# Shaping a minibinder against a helical face of a YlbF family regulator

An isoleucine sits among the asparagines, serines and charged residues of a helix in the target, a YlbF family regulator from Clostridia (the sequence may be a single domain of it). A 66-residue minibinder is modelled against this surface. All structures and binding outcomes described here come from computation, not measurement.

Target sequence: MAKDAITMFKEAAAQLQREEAYLALEGTRKKNDEDEALQQLIGDFNLARIDLNSELSKSADKDQDKVNELNVKVNQLYNDIMANQSMAAYNEAKAELESVMNYVNAIINTAVNGGDPMTVEEPQQGGCSGSCASCSGCH

Starting binder: QLSGFSKQEEYELLRRFYRAVRDGDEEEARRILSGMSDEDRAEFMRSLEQFYQPRRFRRKIRELLR

Structure prediction before any mutation:
């Protein structure tokens, strides 16, 4: 008996979990959990955001100097998190999986709009489109 | 919003809870949750979700809610 489309999608999703893009992302999530410096930065970041939201929720008693100080702290902590090597590896792996998902979406969207899904090529979204050019001073 | 708490008291509770979970102080985290009704606990968790929750942090939360 031929499988229906839903069953085939479930099987394809299960296969995706065995592929390098998914496994790499899961490995980076494990490394993030084990990176104590990163976990400390994330904790400090969220505590600073809680303090900022607490101050912003005051009506007449808001301390603007404290708000400014907390904004600076939040921004610095965000930058430190994004510069952490474990976090950078996670973001890179996440972008690779997102690229796979974009390809899957393109295939499905083509099919539901009456096109031939077998002709769909991988989108040209490579990691260098706007972001790579921004980071390193493209020439 | 939690019943019987001002906005400032809710943020102070969020701060204490987040720090307890981050620092592995399970006893403090459970003590905070045990002082809440089921409705307040659900609203408290929704408030907490407004902040970044890495996988390690979410795992700790799930264990506390068992």
């Amino acid at each position: 008996m031929a499988k229906d489309a839903i069953t085939m999608f479930k099987e394809a999703a299960a296969q995706l979990q065995r592929e390098e893009a998914y496994l790499a992302l899961e490995g980076t999530r494990k490394k993030n959990d084990e990176d104590e410096a990163l976990q400390q930065l994330i904790g400090d970041f969220n505590l600073a955001r809680i303090d900022l939201n607490s101050e912003l929720s005051k009506s007449a008693d808001k301390d603007q100097d404290k708000v400014n100080e907390l904004n600076v702290k939040v921004n610095q902590l965000y930058n430190d998190i994004m510069a952490n090597q474990s976090m950078a590896a996670y973001n890179e792996a996440k972008a690779e999986l997102e690229s796979v998902m974009n390809y899957v979406n393109a295939i499905i969207n083509t099919a539901v709009n009456g096109g031939d899904p077998m002709t769909v090529e991988e989108p040209q979204q490579g990691g260098c489109s706007g972001s790579c050019a921004s980071c390193s001073g493209c020439h | 919003q939690l019943s019987g708490f001002s906005k400032q008291e809710e943020y102070e509770l969020l701060r204490r809870f987040y720090r307890a979970v981050r620092d592995g102080d399970e006893e403090e985290a459970r003590r905070i949750l045990s002082g809440m009704s089921d409705e307040d606990r659900a609203e408290f968790m929704r408030s907490l979700e407004q902040f970044y929750q890495p996988r390690r942090f979410r795992r700790k939360i799930r264990e506390l809610l068992r």

Binder helix 1 follows the target from G43 to K58, passing that isoleucine, I50. Helix 3 lies beside target N46 and R49, and a loop leads past target I42 to helix 4, which faces target R29, D33 and Q39. Each step mutates the binder and is compared with the reference, the best design so far.

## The aromatic residues and their neighbours

Step 1 combines Y18W, Y52V and R56N, and predicted affinity falls sharply. In helix 1, Y18 hydrogen bonds to target N46 and lies against G43, L47 and I50. Tryptophan keeps most of the packing but loses the bond. In helix 3, V52 touches target F45 instead of I42, while in helix 4 the short, neutral N56 gives up the salt bridge to target E36. Any of these could contribute, and the starting design remains the reference.

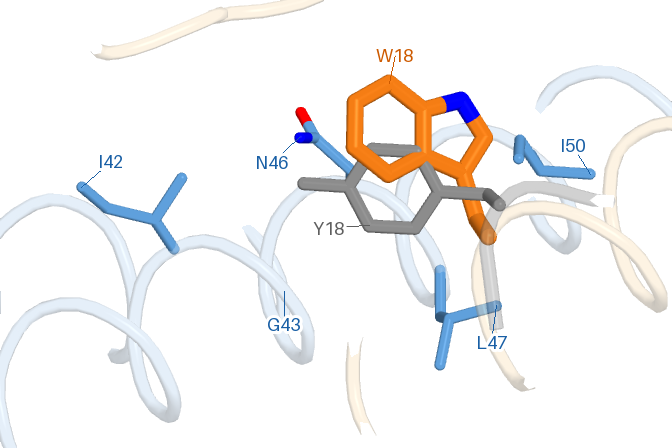
Y18W is shown beside target N46, L47 and I50, with the old side chain gray, the new one orange and target residues blue. Dashes in these pictures mark polar contacts in a single prediction; the discussion ignores those that don't recur across predictions.

Step 2, with Y11F, R22Q and R56F, is predicted to be deleterious. In helix 1, F11 still covers target N53 and S54 and also reaches S57. The other mutations each remove a salt bridge, from binder 22 to target D44 and from binder 56 to target E36. What replaces them, modest contact with target G43 and Q39, may be too little compensation.

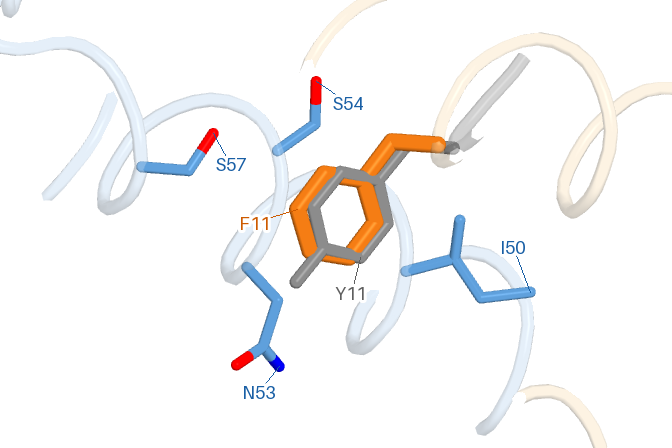
Y11F is shown with target N53, S54 and S57.

Step 3 introduces Q8M, F51W and R55W, and predicted affinity falls. Methionine cannot reproduce the hydrogen bonds from Q8, in helix 1, to target S54 and S57. In helix 3, W51 keeps target N46 and I50 but loses R49. In helix 4, W55 stays against target R29 without the arginine's salt bridge to E26. All three are set aside.

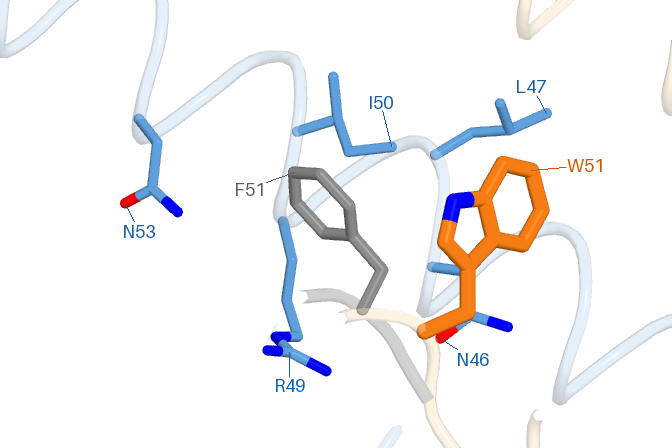
F51W is shown with target N46, R49 and I50.

## Helix 1 beside target L47

Step 4 pairs R19K with R22L and is predicted to be beneficial. Binder R19 only grazed target L47, whereas K19 rests against it. L22 gives up the salt bridge to target D44 and covers G43 and L47, and binder R15 now reaches L47 too. Enclosing this leucine with aliphatic carbon plausibly outweighs an ion pair that competes with water. Both mutations enter the reference.

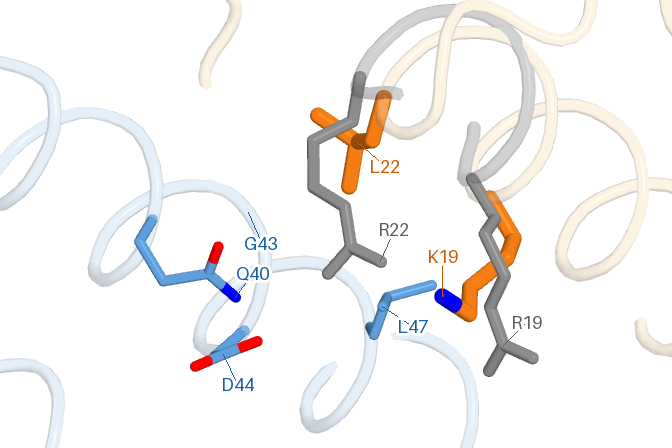
R22L and R19K are shown around target G43, D44 and L47.

With R15Q, F51M and R59E in step 5, predicted affinity drops steeply. In helix 1, Q15 reduces the salt bridge with target D51 to a hydrogen bond and leaves L47. M51 loses target R49. In helix 4, E59 has the wrong charge to pair with target D33 as R59 did, and makes no lasting contact. The lost charge pairs are a possible cause, and the reference stands.

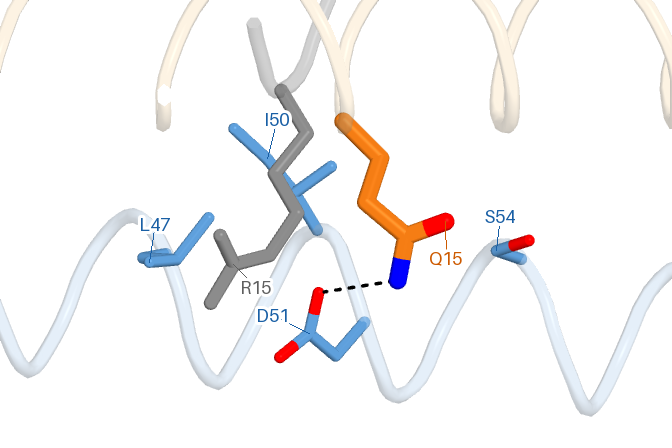
R15Q is shown with target L47, I50 and D51.

## Helix 3 and the following loop

Step 6, Q8G with F51Y, is predicted to be neutral. Glycine removes the hydrogen bonds to target S54 and S57, while Y51 keeps the phenylalanine's contacts and adds a hydrogen bond to target N53. The effects may cancel, or both may be small. Neither mutation is kept.

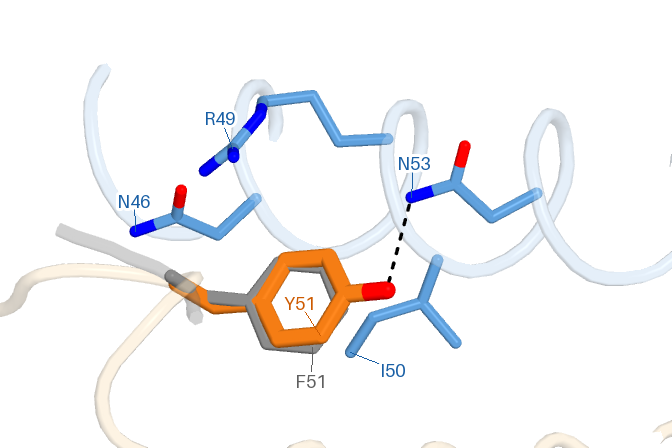
F51Y is shown with target N46, R49, I50 and N53.

In step 7, F51K, P54Y and R56E are made together, and predicted affinity rises. K51 gives up the ring's packing and bonds to target R49 through its backbone. Binder Y52 moves from target I42 to R49 and I50 and gains a hydrogen bond to N53, apparently taking over the vacated surface. In the loop, Y54 meets target I42 as proline did.

E56 loses the salt bridge to target E36 and lies against Q39 and the like-charged D33, which hardly explains a gain. Binder R55, however, now pairs with target D33 in place of E26. The benefit may lie in this overall rearrangement, and all three mutations are carried forward.

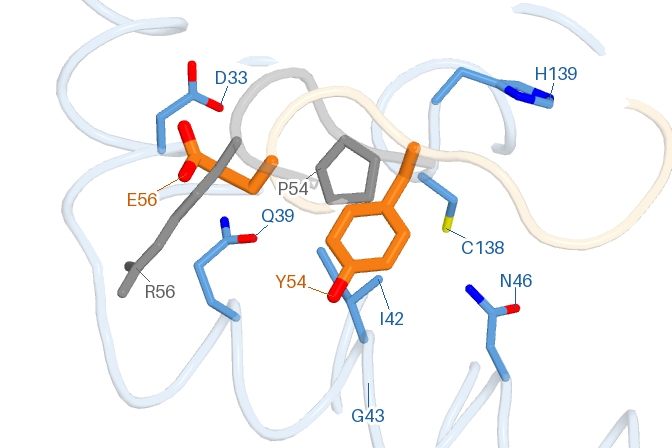
R56E and P54Y are shown with target D33, Q39 and I42.

Step 8 brings L14V, Y54I and R55V and is predicted to be strongly deleterious. In helix 1, the shorter V14 scarcely reaches target I50, which leucine contacted. I54 moves from target I42 to N46, and V55 abandons R29 and D33. The whole binder shifts, and Y52 loses its backbone bond to target N46. These smaller side chains seem unable to hold the previous arrangement, so the reference is retained.

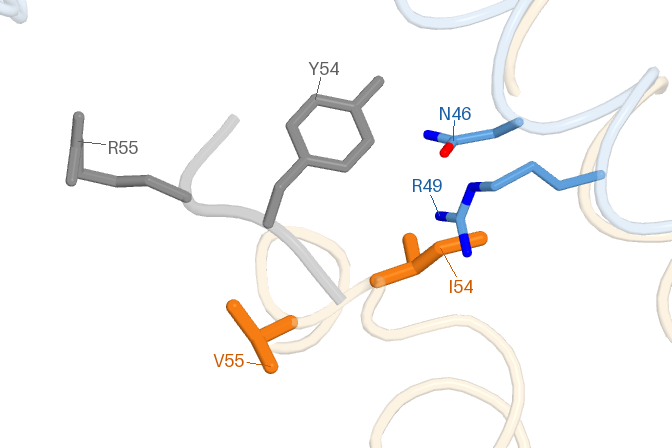
Y54I and R55V are shown near target N46 and R49, with the old binder superimposed on the new pose.

## The two ends of the interface

Step 9 makes K7H and L14V, both in helix 1, and predicted affinity declines. Lysine and histidine alike only brush target S57, and V14 still touches target I50, so the contacts do not explain the result. Valine's shorter reach and lower helix propensity are possible reasons. Both mutations are dropped.

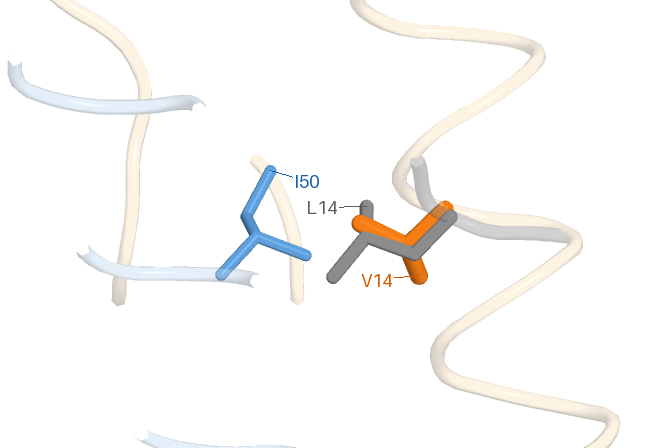
L14V is shown beside target I50.

Step 10 combines K19E with the reversions Y54P and E56R, and the predicted loss of affinity is large. E19 largely withdraws from target L47. P54 still meets target I42, while R56 and R59 recover salt bridges to target E36 and D33. Restored ion pairs therefore do not ensure a better prediction. Poorer cover of target L47, or proline paired with K51, may cost more than they return.

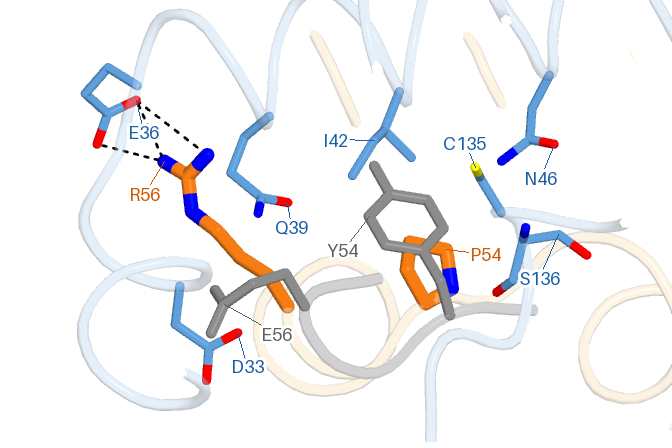
Y54P and E56R are shown with target D33, E36, Q39 and I42.

The mutations of step 11, K19D, L22N and R55H, are predicted to be deleterious. D19 and N22 are short and polar, and both make only glancing contact with target L47. H55 touches target D33 without a salt bridge, and at the far end binder Q8 loses its hydrogen bonds. The result fits a preference for covering target L47, though it does not isolate one.

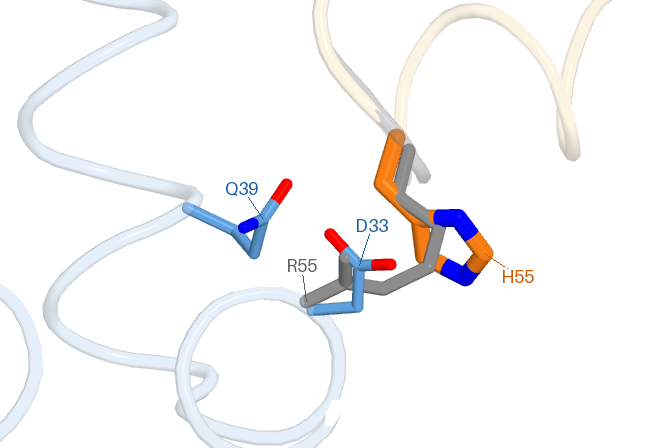
R55H is shown near target D33 and Q39, with the old binder overlaid on the new pose.

Predicted affinity falls a long way in step 12, which makes Y54V and E56D. V54 no longer reaches target I42. D56, one methylene shorter than glutamate, loses the packing against target D33 and Q39 but stays close to the charge of D33. Binder Y52 also loses its backbone bond to target N46. Reach seems to matter here, and the longer residues stay.

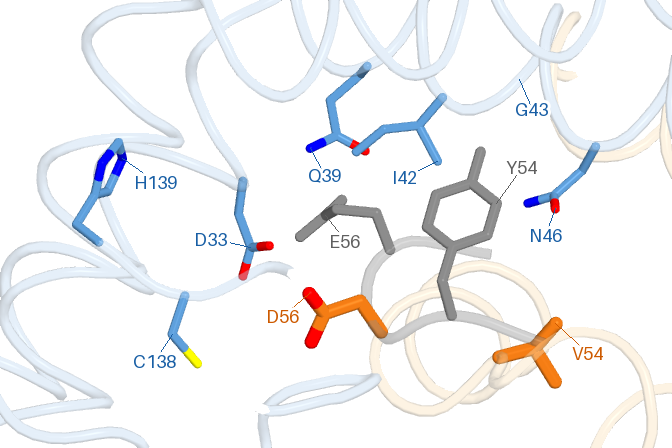
E56D and Y54V are shown with target D33, Q39 and I42.

Step 13 tests Q8K, R55F and E56S, and predicted affinity falls. K8 makes no persistent contact with the target. F55 spreads over target R29, N32 and D33 but cannot form a salt bridge, while S56 trades packing for a hydrogen bond to target Q39. Relieving the like-charge contacts at binder 55 and 56 is not enough to improve this combination, which is discarded.

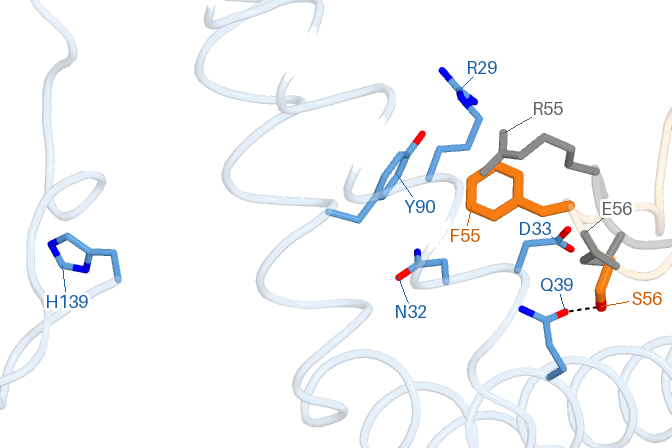
R55F and E56S are shown with target R29, N32, D33 and Q39.

## The surface around target I50

Step 14, Y11N with K51R, leaves predicted affinity about unchanged. N11 loses target N53 but keeps S54 and hydrogen bonds to S57, while binder Q8 loses its bonds to target S54. R51 makes the same backbone bond to target R49 as lysine, as might be expected of a contact that does not use the side chain. The reference stays as it is.

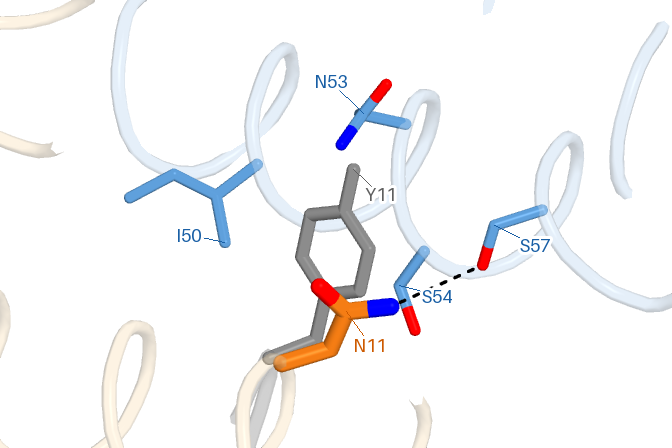
Y11N is shown with target N53, S54 and S57.

R15H, Y52D and E56Q make up step 15, which is predicted to be highly deleterious. H15 replaces the salt bridge to target D51 with a hydrogen bond and loses I50. D52 forfeits all of the tyrosine's contacts, with target N46, R49, I50 and N53. Q56 preserves the packing against target D33 and Q39, so positions 15 and 52 are the likelier causes. None is adopted.

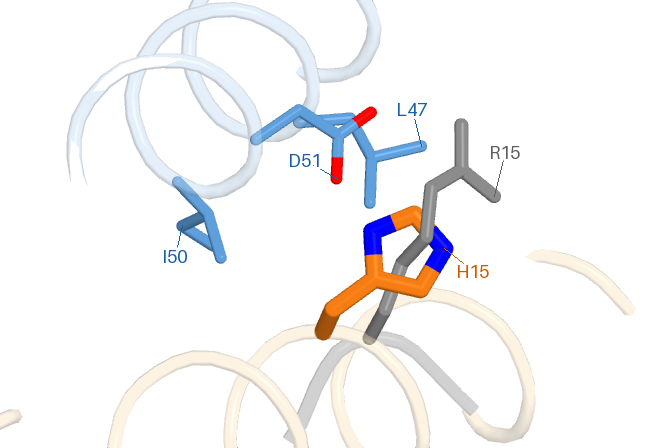
R15H is shown with target L47, I50 and D51.

In step 16, R15K and R55Y lower predicted affinity. K15 keeps the salt bridge to target D51 but leaves L47 and I50, and binder K19 also slips off L47. Y55 touches target D33 without pairing with its charge. Arginine at 15 seems to supply packing as well as charge, although the change at 55 could share the blame. Both arginines stay.

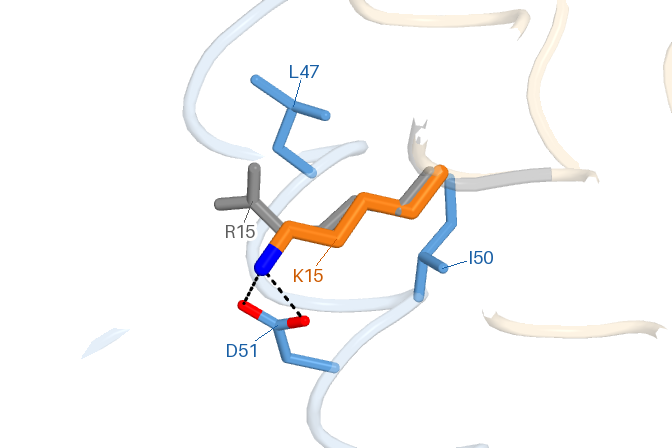
R15K is shown with target L47, I50 and D51.

Step 17 applies Y11R, L22M and R55T and is predicted to be severely deleterious. The replaced residues contacted target N53 and S54, G43 and L47, and R29 and D33, respectively. The mutant cannot be placed reliably on the target, so its contacts are unknown and no single mutation can be blamed. It is not carried forward.

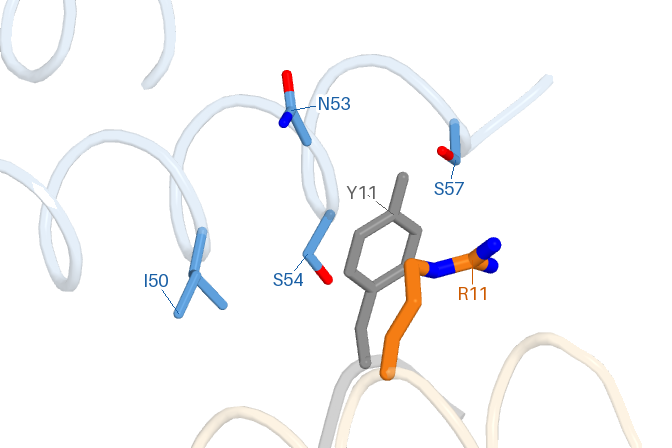
Y11R is shown with target I50, N53, S54 and S57.

Step 18 joins Y11R to Y18L and Q53M, and predicted affinity falls markedly. R11 touches target I50, N53 and S54 and hydrogen bonds to S57. In the loop, where Q53 had no stable contact, M53 reaches target I42, F45, Y78 and I81. But the binder shifts, L18 only skims target N46, L47 and I50, and Q8 loses its hydrogen bonds. The new hydrophobic contacts apparently do not make up for these losses.

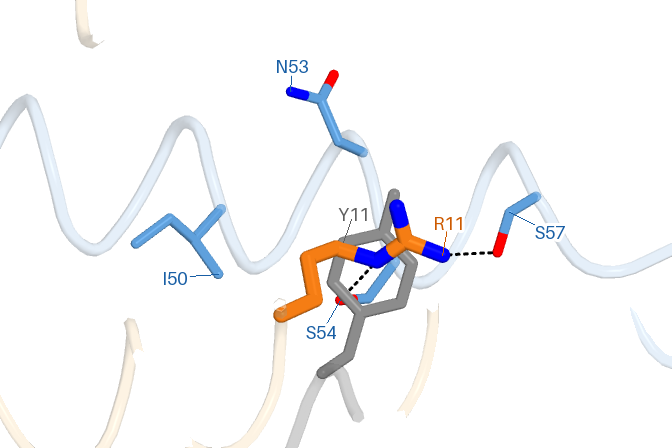
Y11R is shown in this variant beside target I50, N53, S54 and S57.

## What the target wants

The best design is that of step 7, carrying R19K, R22L, F51K, P54Y and R56E. Its predicted affinity is far above that of the start, and its interface is modelled with confidence.

Final binder: QLSGFSKQEEYELLRRFYKAVLDGDEEEARRILSGMSDEDRAEFMRSLEQKYQYREFRRKIRELLR

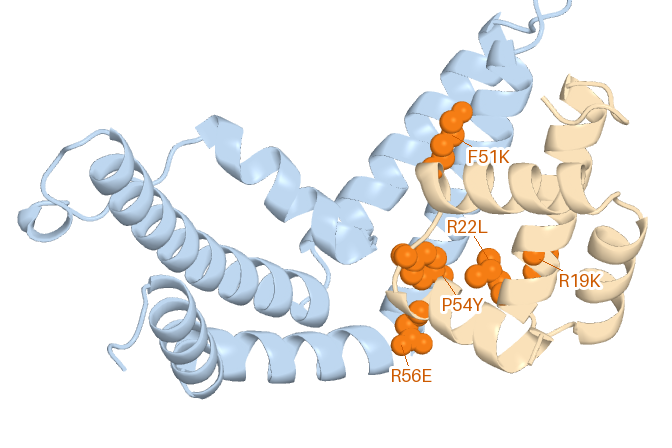
The final complex shows the target in pale blue and the binder in pale orange, with side chains that differ from the start as orange spheres.

Because every step changes several residues, preferences at single positions are inferences. The predictions favor covering target L47 and I50 with nonpolar carbon, supplied by binder L14, L22 and the stems of R15 and K19. They also favor residues that both pack and make a polar bond: R15 with target D51, Y18 with target N46, and Y52 with target N53.

Toward helix 4, the predictions favor tyrosine at binder 54 against target I42, arginine at 55 beside target D33, and glutamate at 56 reaching target Q39, despite the nearby like charges. Binder positions 8, 11 and 51 look more tolerant, since each changes in a step predicted to be neutral.

The predictions argue against short polar or acidic residues beside target L47, small branched residues at binder 14, 54 and 55, and replacing R15, Y18, Y52 or R55. They give little reason to add salt bridges or hydrophobic contacts at the edges if the packing around target L47 and I50 suffers.